Biochemist: The target is a winged helix-turn-helix DNA-binding domain protein from unclassified Caudoviricetes.

Target sequence: MYSIQRLASMLTGGDVVAGCYYKILKAVHDGNLRDYDLNIDIYCNALSYLERCHAIKMLDSDDWAITDFGKDVVTRAENMK

Starting nanobody, numbered sequentially: QVQLVESGGGLVQPRGSLRLSCAASGFSIRPLRMSWYRQAPGKEREMVSTISASGSSTNYSDSVKGRFTISRDNAKNTVYLHMNSLKPEDTAVYYCNAEAGRNSPWGQGTQVTVSS

A model of the two together, with the target as the first chain:
């Protein structure tokens, strides 16, 4: 399991794919799981990665929701900008 | 190569049955809500059925409810549409698609024709 700091740093470190993953995390956080011209493979990989990191979870309604850990990651990542 | 490939269509008599398959390659359907659509000649494409990522929740248009069953097999990366009690108005090209934003691929579809 990643720490809040490690995951926030990875997502904001300038890598293009990691940046796409951060966009998906923010979309879940904000309630707007939107497609910003991402390829579907990147979209699916992002959801799977963030779920494995415990930053998001799937609800019984089939919606994705951010966890408390994921909220902390977003807060840390936004403070690094 | 990212793609969706529909298959299983054909010519069938009224009240007949067909099973459609939608195989995805280049990405996993596991985290995705998946849907079936159909388009008859001269008509707009319409949603037929949808299935949640977990497979625990399904929804159907009123025109097919009780006759069609959507299912998924994540191990085969495939979605199915079991069609029973087919009617001439079910004649259309059937497509599957992911609920994954605007860049989800479309396949060529599979033709279903119901004739007397």
């Amino acid at each position: 399991m990643y720490s809040i700091q490690r995951l926030a740093s990875m997502l904001t470190g300038g890598d293009v794919v990691a940046g796409c993953y951060y966009k998906i995390l923010k979309a879940v956080h904000d309630g707007n799981l939107r497609d910003y011209d991402l390829n579907i493979d990147i979209y699916c990989n992002a959801l799977s990665y963030l779920e494995r990191c415990h930053a998001i979870k799937m609800l019984d309604s089939d919606d994705w929701a951010i966890t408390d850990f994921g909220k902390d990651v977003v807060t840390r990542a936004e403070n690094m900008k | 190569q990212v793609q969706l490939v529909e298959s299983g269509g054909g010519l069938v008599q009224p009240r007949g049955s067909l099973r459609l398959s939608c195989a995805a390659s280049g990405f996993s359907i596991r985290p995705l809500r998946m849907s079936w659509y159909r388009q008859a000649p001269g008509k707009e494409r319409e949603m037929v059925s949808t299935i949640s990522a977990s497979g625990s929740s399904t929804n159907y248009s009123d025109s097919v409810k009780g006759r069609f069953t959507i299912s998924r097999d994540n191990a085969k990366n495939t979605v199915y549409l079991h069609m029973n009690s087919l009617k001439p108005e079910d004649t259309a090209v059937y497509y599957c698609n992911a609920e994954a934003g605007r860049n989800s691929p479309w396949g060529q579809g599979t033709q279903v024709t119901v004739s007397s």

Structural biologist: All structures and outcomes here are computed predictions, plausible but unverified by measurement.

Biochemist: Is the S54L mutant predicted to bind more weakly or more strongly than the starting nanobody?

Structural biologist: Probably neither; they are roughly equal. In CDR2, serine only grazes target M58, while leucine rests against it, and binder R102 gains a hydrogen bond to the backbone of target D35. The added contacts bring no clear benefit, so the starting sequence remains the working design.

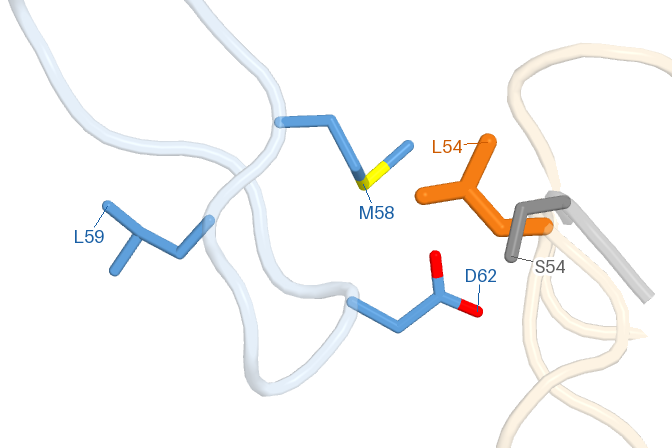
S54L near target M58, L59 and D62, with the old side chain gray, the new one orange and target residues blue. Here and below, any dashes link polar atoms that lie close in one sampled model; the discussion ignores those that don't recur across predictions.

Biochemist: Is it a worse binder with R30Y and A53T together?

Structural biologist: No, it is predicted to bind about the same. In CDR1, tyrosine trades arginine's salt bridge to target E51 for a hydrogen bond and lies against target M58 and W64. In CDR2, threonine keeps alanine's contact with M58 and adds a backbone hydrogen bond to target D62. Binder A100 loses target I40 and Y43, so gains and losses may cancel. Neither substitution is kept.

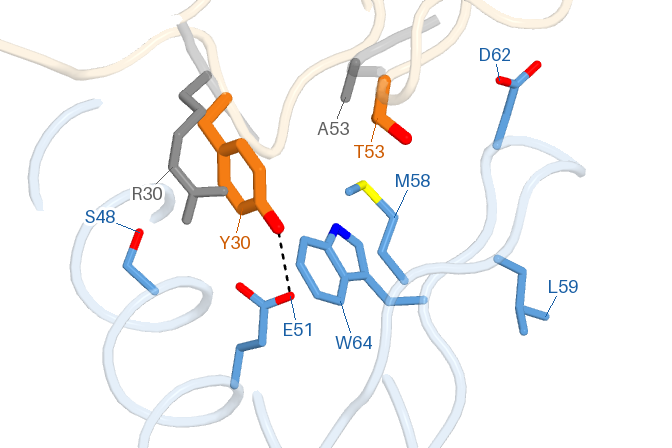
R30Y and A53T with target E51, M58, D62 and W64.

Biochemist: How does P31D change predicted affinity?

Structural biologist: It probably lowers it sharply. This CDR1 proline nestles against target C44, L47 and W64, a nonpolar patch. With aspartate, the binder cannot be placed reliably, so its contacts are unknown. I infer that burying a charge there is too costly. The substitution is dropped.

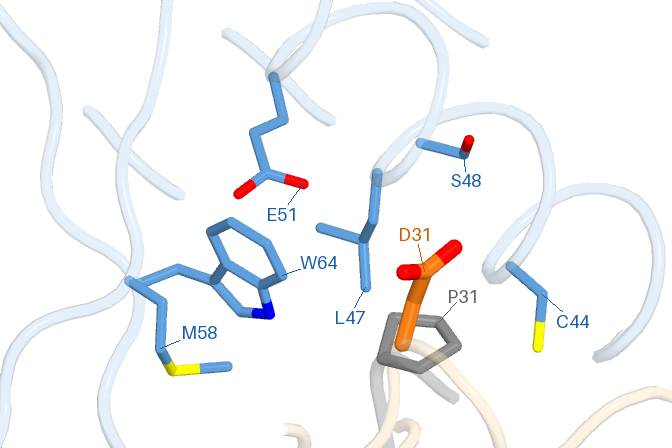
P31D with target C44, L47 and W64.

Biochemist: How would S54P change engagement with the target?

Structural biologist: It is predicted to strengthen it. Proline settles against target M58, which serine hardly reaches. Leucine makes that contact without benefit, so contact alone does not explain the gain; proline's ring may also steady CDR2 in a suitable shape. S54P enters the working design.

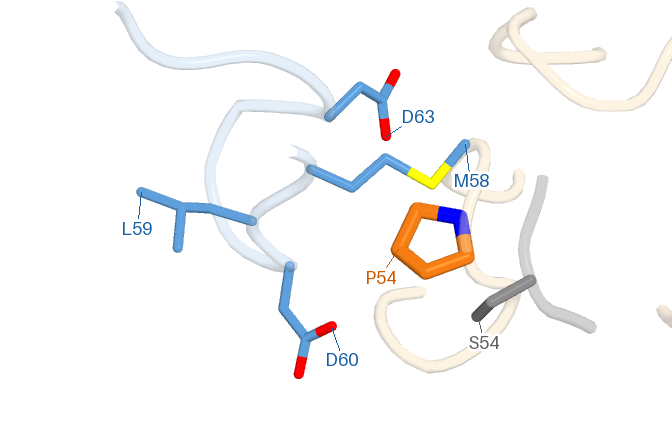
S54P with target M58, L59, D60 and D63.

Biochemist: Is binding enhanced by L32R?

Structural biologist: No, it is predicted to diminish. The CDR1 leucine fits against I40, Y43 and C44 on a target helix, and arginine loses Y43. Binder A100 also loses Y43, binder P105 leaves I40, and binder P31 loses a backbone hydrogen bond to target W64. A long, charged side chain seems to unsettle this hydrophobic cluster, so leucine stays.

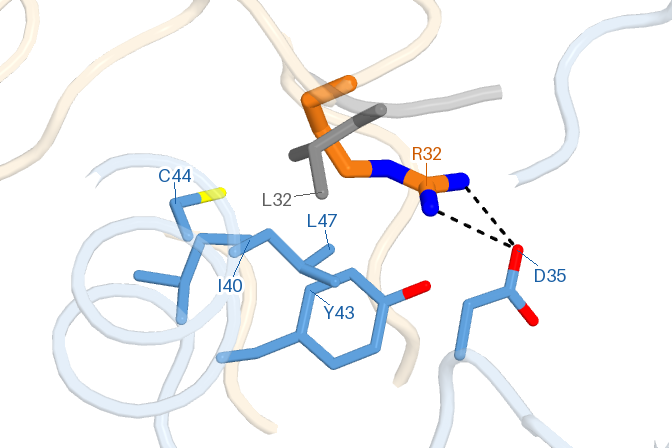
L32R with target I40, Y43 and C44.

Biochemist: Does the mutant with A53M and P105M lose or gain affinity?

Structural biologist: It gains a great deal of predicted affinity. Where alanine meets only target M58, binder M53 also reaches target D62, D63 and W64, and its backbone hydrogen-bonds to D62. In CDR3, M105 touches target I40 as proline does. Binder R102 gains contact with target D35 and a backbone hydrogen bond with target Y36, while binder V2, P31 and N103 give up some interactions. Flexible methionine plausibly fills space beside M58 and W64, but neither substitution can be credited alone. Both are carried forward.

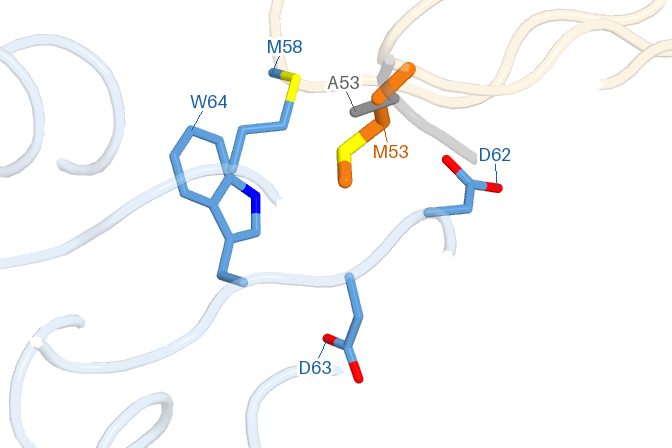
A53M with target M58, D62, D63 and W64.

Biochemist: Is the P54T mutant expected to bind more weakly or more strongly than this working design?

Structural biologist: The prediction is roughly equal binding. Threonine keeps proline's contact with target M58 but loses target D60, and binder S52 slips off target D62. A small, branched residue apparently serves about as well here. With nothing gained, proline stays.

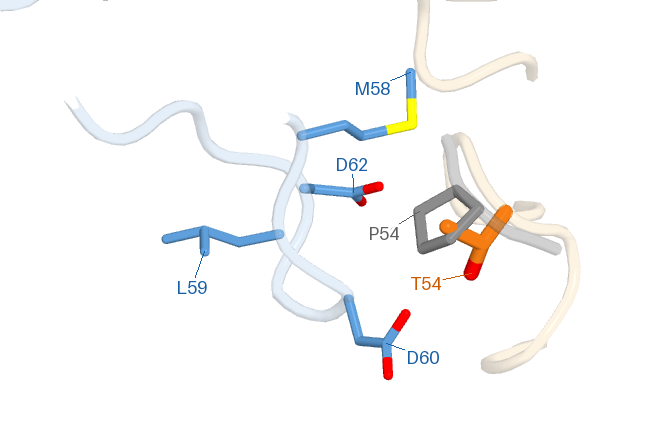
P54T with target M58, D60 and D62.

Biochemist: Is the binder worse after G101D?

Structural biologist: Yes, it is expected to bind worse. This CDR3 glycine skims target L33, R34, Y36 and Y43. Aspartate leans on R34 without forming a salt bridge, and neighboring binder R102 loses its backbone hydrogen bond with Y36. The loop may need glycine's flexibility to make that bond, and glycine is retained.

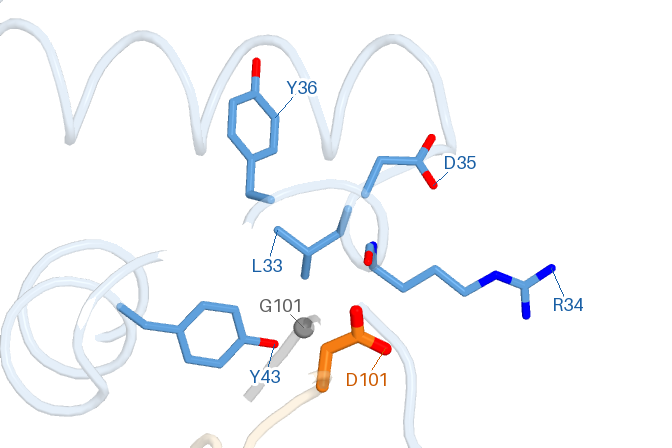
G101D with target L33, R34, Y36 and Y43.

Biochemist: What does R30D do to computed affinity?

Structural biologist: It probably lowers it greatly. Arginine forms a salt bridge with target E51 and lies along target M58. Aspartate loses the bridge and scarcely reaches M58, while binder P54 loses target D60. A short, negative side chain near E51 likely turns attraction into repulsion. Arginine stays.

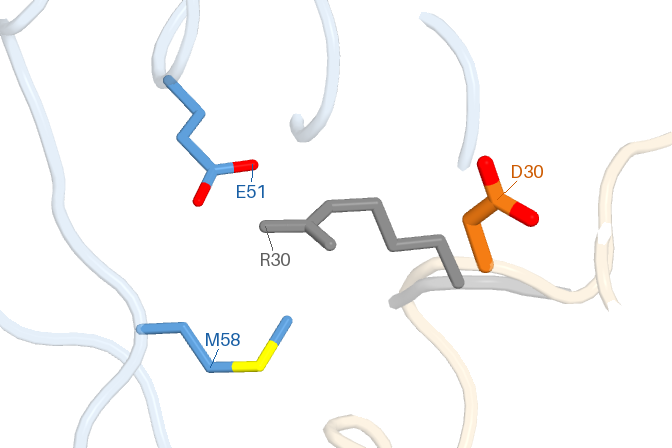
R30D with target E51 and M58.

Biochemist: How would R33L with M53Q change engagement?

Structural biologist: They weaken modelled engagement severely. In CDR1, leucine cannot reproduce arginine's salt bridge to target D62. Glutamine at 53 holds target M58 and D62, including the backbone hydrogen bond, but loses target D63 and W64. Binder P54 also leaves target D60. Lost charge pairing, lost nonpolar contact or both could be responsible, and neither substitution is kept.

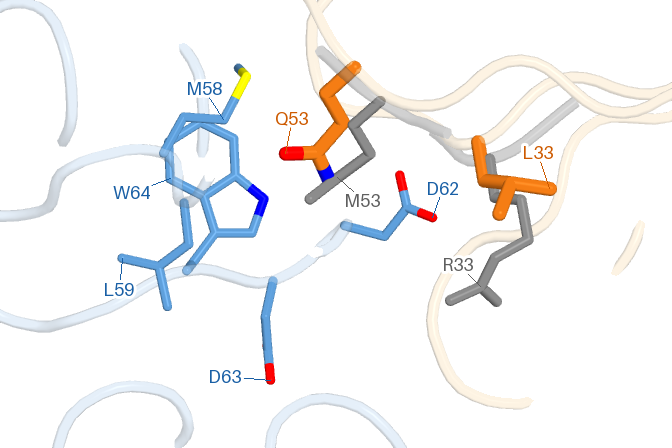
R33L and M53Q with target M58, D62, D63 and W64.

Biochemist: Does A98V enhance binding?

Structural biologist: No, predicted binding is essentially unaltered. At this CDR3 position, alanine and valine both just brush target I40, so the extra bulk seems tolerated without adding useful contact. Alanine stays.

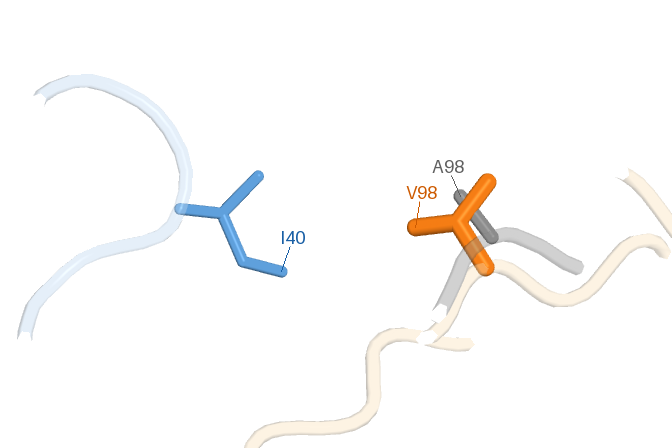
A98V with target I40.

Biochemist: Is affinity lost or gained with R30K and S52A?

Structural biologist: A large loss is predicted. Lysine sits only loosely near target E51 and M58, without arginine's salt bridge. In CDR2, alanine touches target D62 as serine does, and binder P54 loses target D60. Lysine's shorter reach may matter, but so may removing serine's hydroxyl. The pair is set aside.

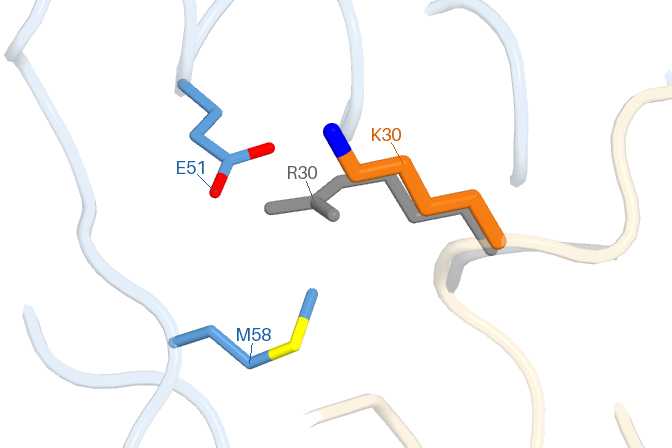
R30K with target E51 and M58.

Biochemist: Is the S52D mutant predicted to bind more weakly or more strongly than the working design?

Structural biologist: Much more weakly, most likely. Aspartate still lies against target D62, but binder R30 loses target M58 and binder P54 loses target D60. I suspect repulsion, since the new carboxylate faces an already acidic stretch of the target. Serine stays.

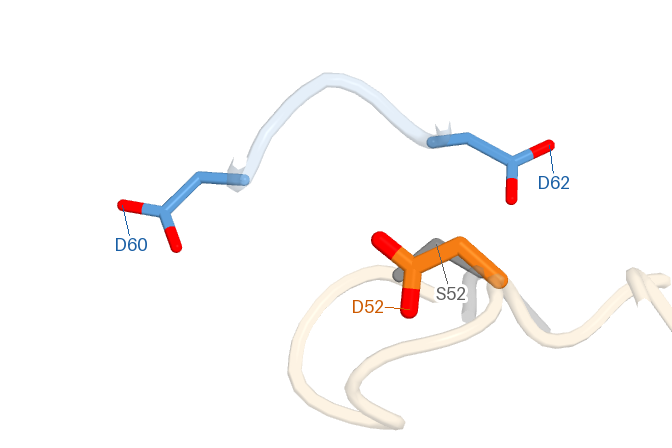
S52D with target D60 and D62.

Biochemist: Is it a worse binder with P54F and S56R?

Structural biologist: Yes, it is predicted to bind worse. Phenylalanine keeps proline's contacts with target M58 and D60 and adds target L59. Also in CDR2, arginine forms a salt bridge with D60, which serine hardly reaches. These contacts look favorable and do not explain the loss. Neither substitution is adopted.

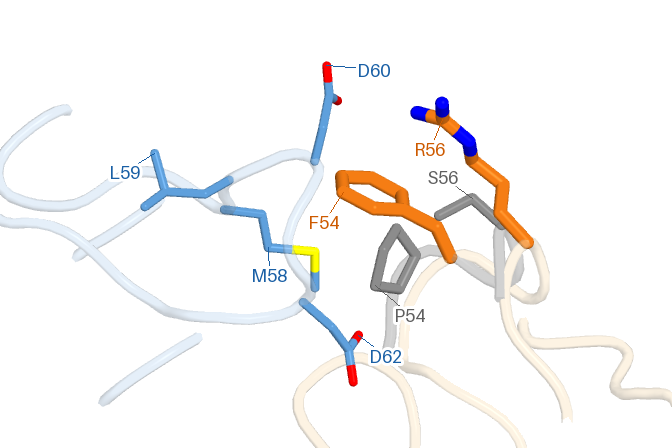
P54F and S56R with target M58, L59 and D60.

Biochemist: How do R30K and G101V together change modelled affinity?

Structural biologist: They probably lower it steeply. This time lysine preserves the salt bridge to target E51 and the contact with target M58. Valine presses on target R34, which glycine only skims, while binder R102 loses its backbone hydrogen bond with target Y36 and binder S52 leaves target D62. The CDR3 disturbance echoes G101D, though lysine may contribute too. Both are dropped.

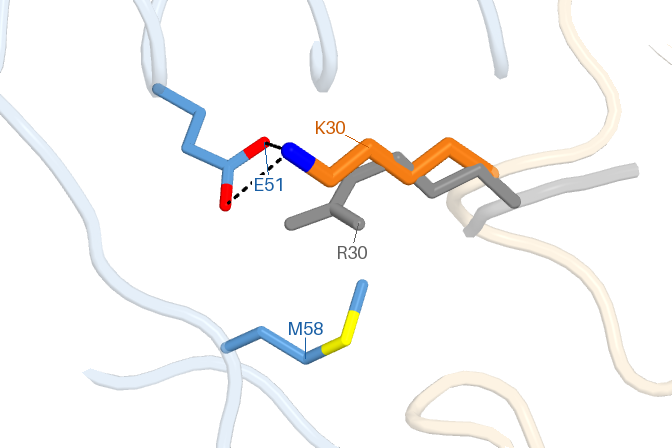
R30K with target E51 and M58.

Biochemist: How would S52K affect engagement?

Structural biologist: It is expected to weaken it. Lysine turns serine's simple contact with target D62 into a salt bridge and touches target S61, to which the backbones of binder L32 and M53 now hydrogen-bond. However, M53 loses its contact and hydrogen bond with D62, and binder P31 loses target L47. The charge suits this acidic surface, but the length seems to displace its neighbors. Serine remains.

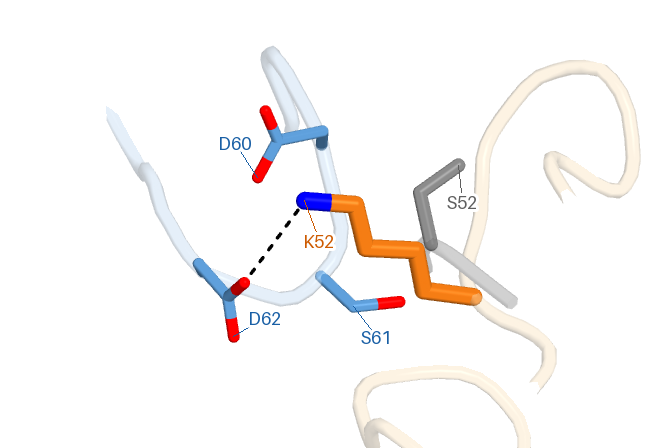
S52K with target D60, S61 and D62.

Biochemist: Is binding enhanced by A98P?

Structural biologist: No, predicted binding is greatly diminished. Proline sits more closely against target I40 than alanine does, but binder A100 loses I40, binder R102 loses contact with target D35, and binder P54 leaves target D60. A new hydrogen bond from binder N103 to the backbone of target Y36 does not compensate. Since valine is tolerated, proline's backbone constraint may be distorting CDR3. Alanine is retained.

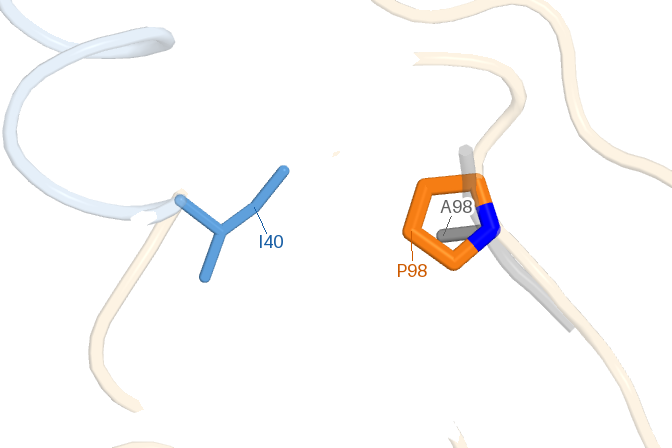
A98P with target I40.

Biochemist: Does G101N lose or gain affinity relative to the working design?

Structural biologist: It is predicted to lose affinity. Unlike glycine, asparagine hydrogen-bonds to the backbone of target L33 and Y36 and rests on target R34 and Y43. Binder N103 also gains a hydrogen bond to target D37. Yet binder R102 loses contact with target D35 and its backbone bond with Y36. That bond disappears in every mutant replacing G101, which suggests it matters more than the additions. Glycine stays.

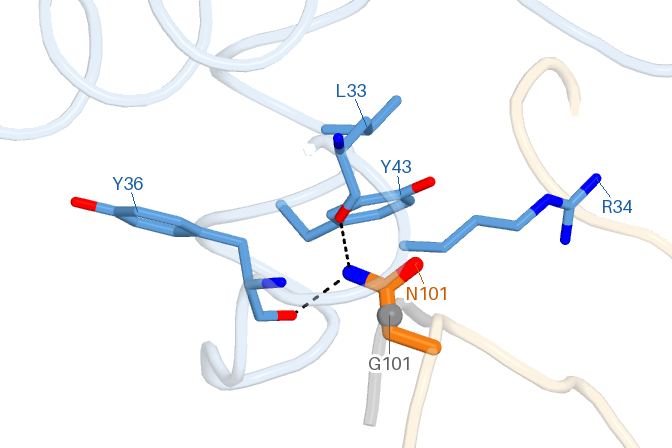
G101N with target L33, R34, Y36 and Y43.

Biochemist: Is the P31T mutant expected to bind more weakly or more strongly?

Structural biologist: More strongly, most likely. Threonine keeps proline's contacts with target L47 and W64 but loses target C44, and binder R30 leaves target M58. The contacts do not explain the gain. Perhaps threonine relaxes the CDR1 backbone while, unlike aspartate, offering the nonpolar patch a methyl group and no charge. P31T joins the working design.

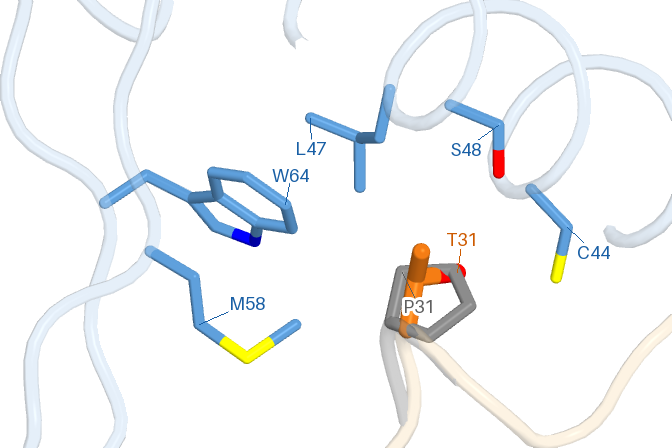
P31T with target C44, L47, M58 and W64.

Biochemist: Which design is best overall?

Structural biologist: The one carrying P31T, A53M, S54P and P105M, which is predicted to bind far better than the start, with a confidently modelled interface.

Its sequence is: QVQLVESGGGLVQPRGSLRLSCAASGFSIRTLRMSWYRQAPGKEREMVSTISMPGSSTNYSDSVKGRFTISRDNAKNTVYLHMNSLKPEDTAVYYCNAEAGRNSMWGQGTQVTVSS

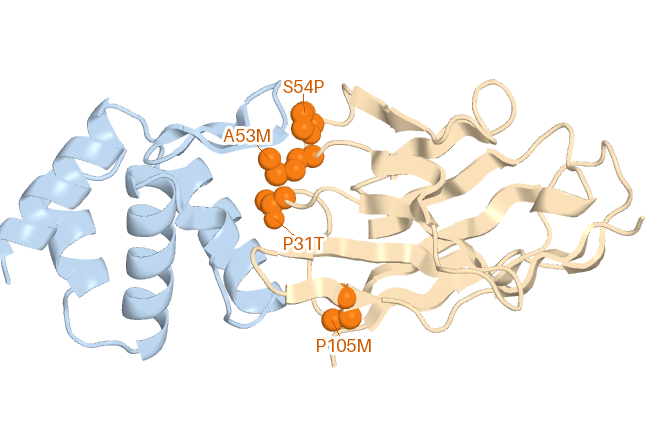
The final complex, with the target pale blue, the binder pale orange and the side chains from P31T, A53M, S54P and P105M as orange spheres.

Biochemist: What does this target want from a binder?

Structural biologist: The predictions favor nonpolar contact over two neighboring patches. Binder F27, L32, A100 and M105 cover the target helix around I40, Y43 and C44. Binder T31, M53 and P54 cover target L47, M58 and W64, with compact, uncharged residues at 31 and 54 and a long, flexible one at 53.

Around these patches, they favor arginines paired with acids: binder R30 with target E51, binder R33 with target D62, and binder R102 with target D35. Tyrosine may be acceptable at 30, though it appears only alongside A53T. They also favor keeping binder S52 small and neutral, and keeping binder G101, which seems to let CDR3 pair with the target's backbone.

They disfavor charge at binder positions 31 and 32, aspartate at 30, either charge at 52, proline at 98 and side chains at 101. An added hydrogen bond or salt bridge is no assurance of better predicted binding, especially when neighboring residues lose their own contacts.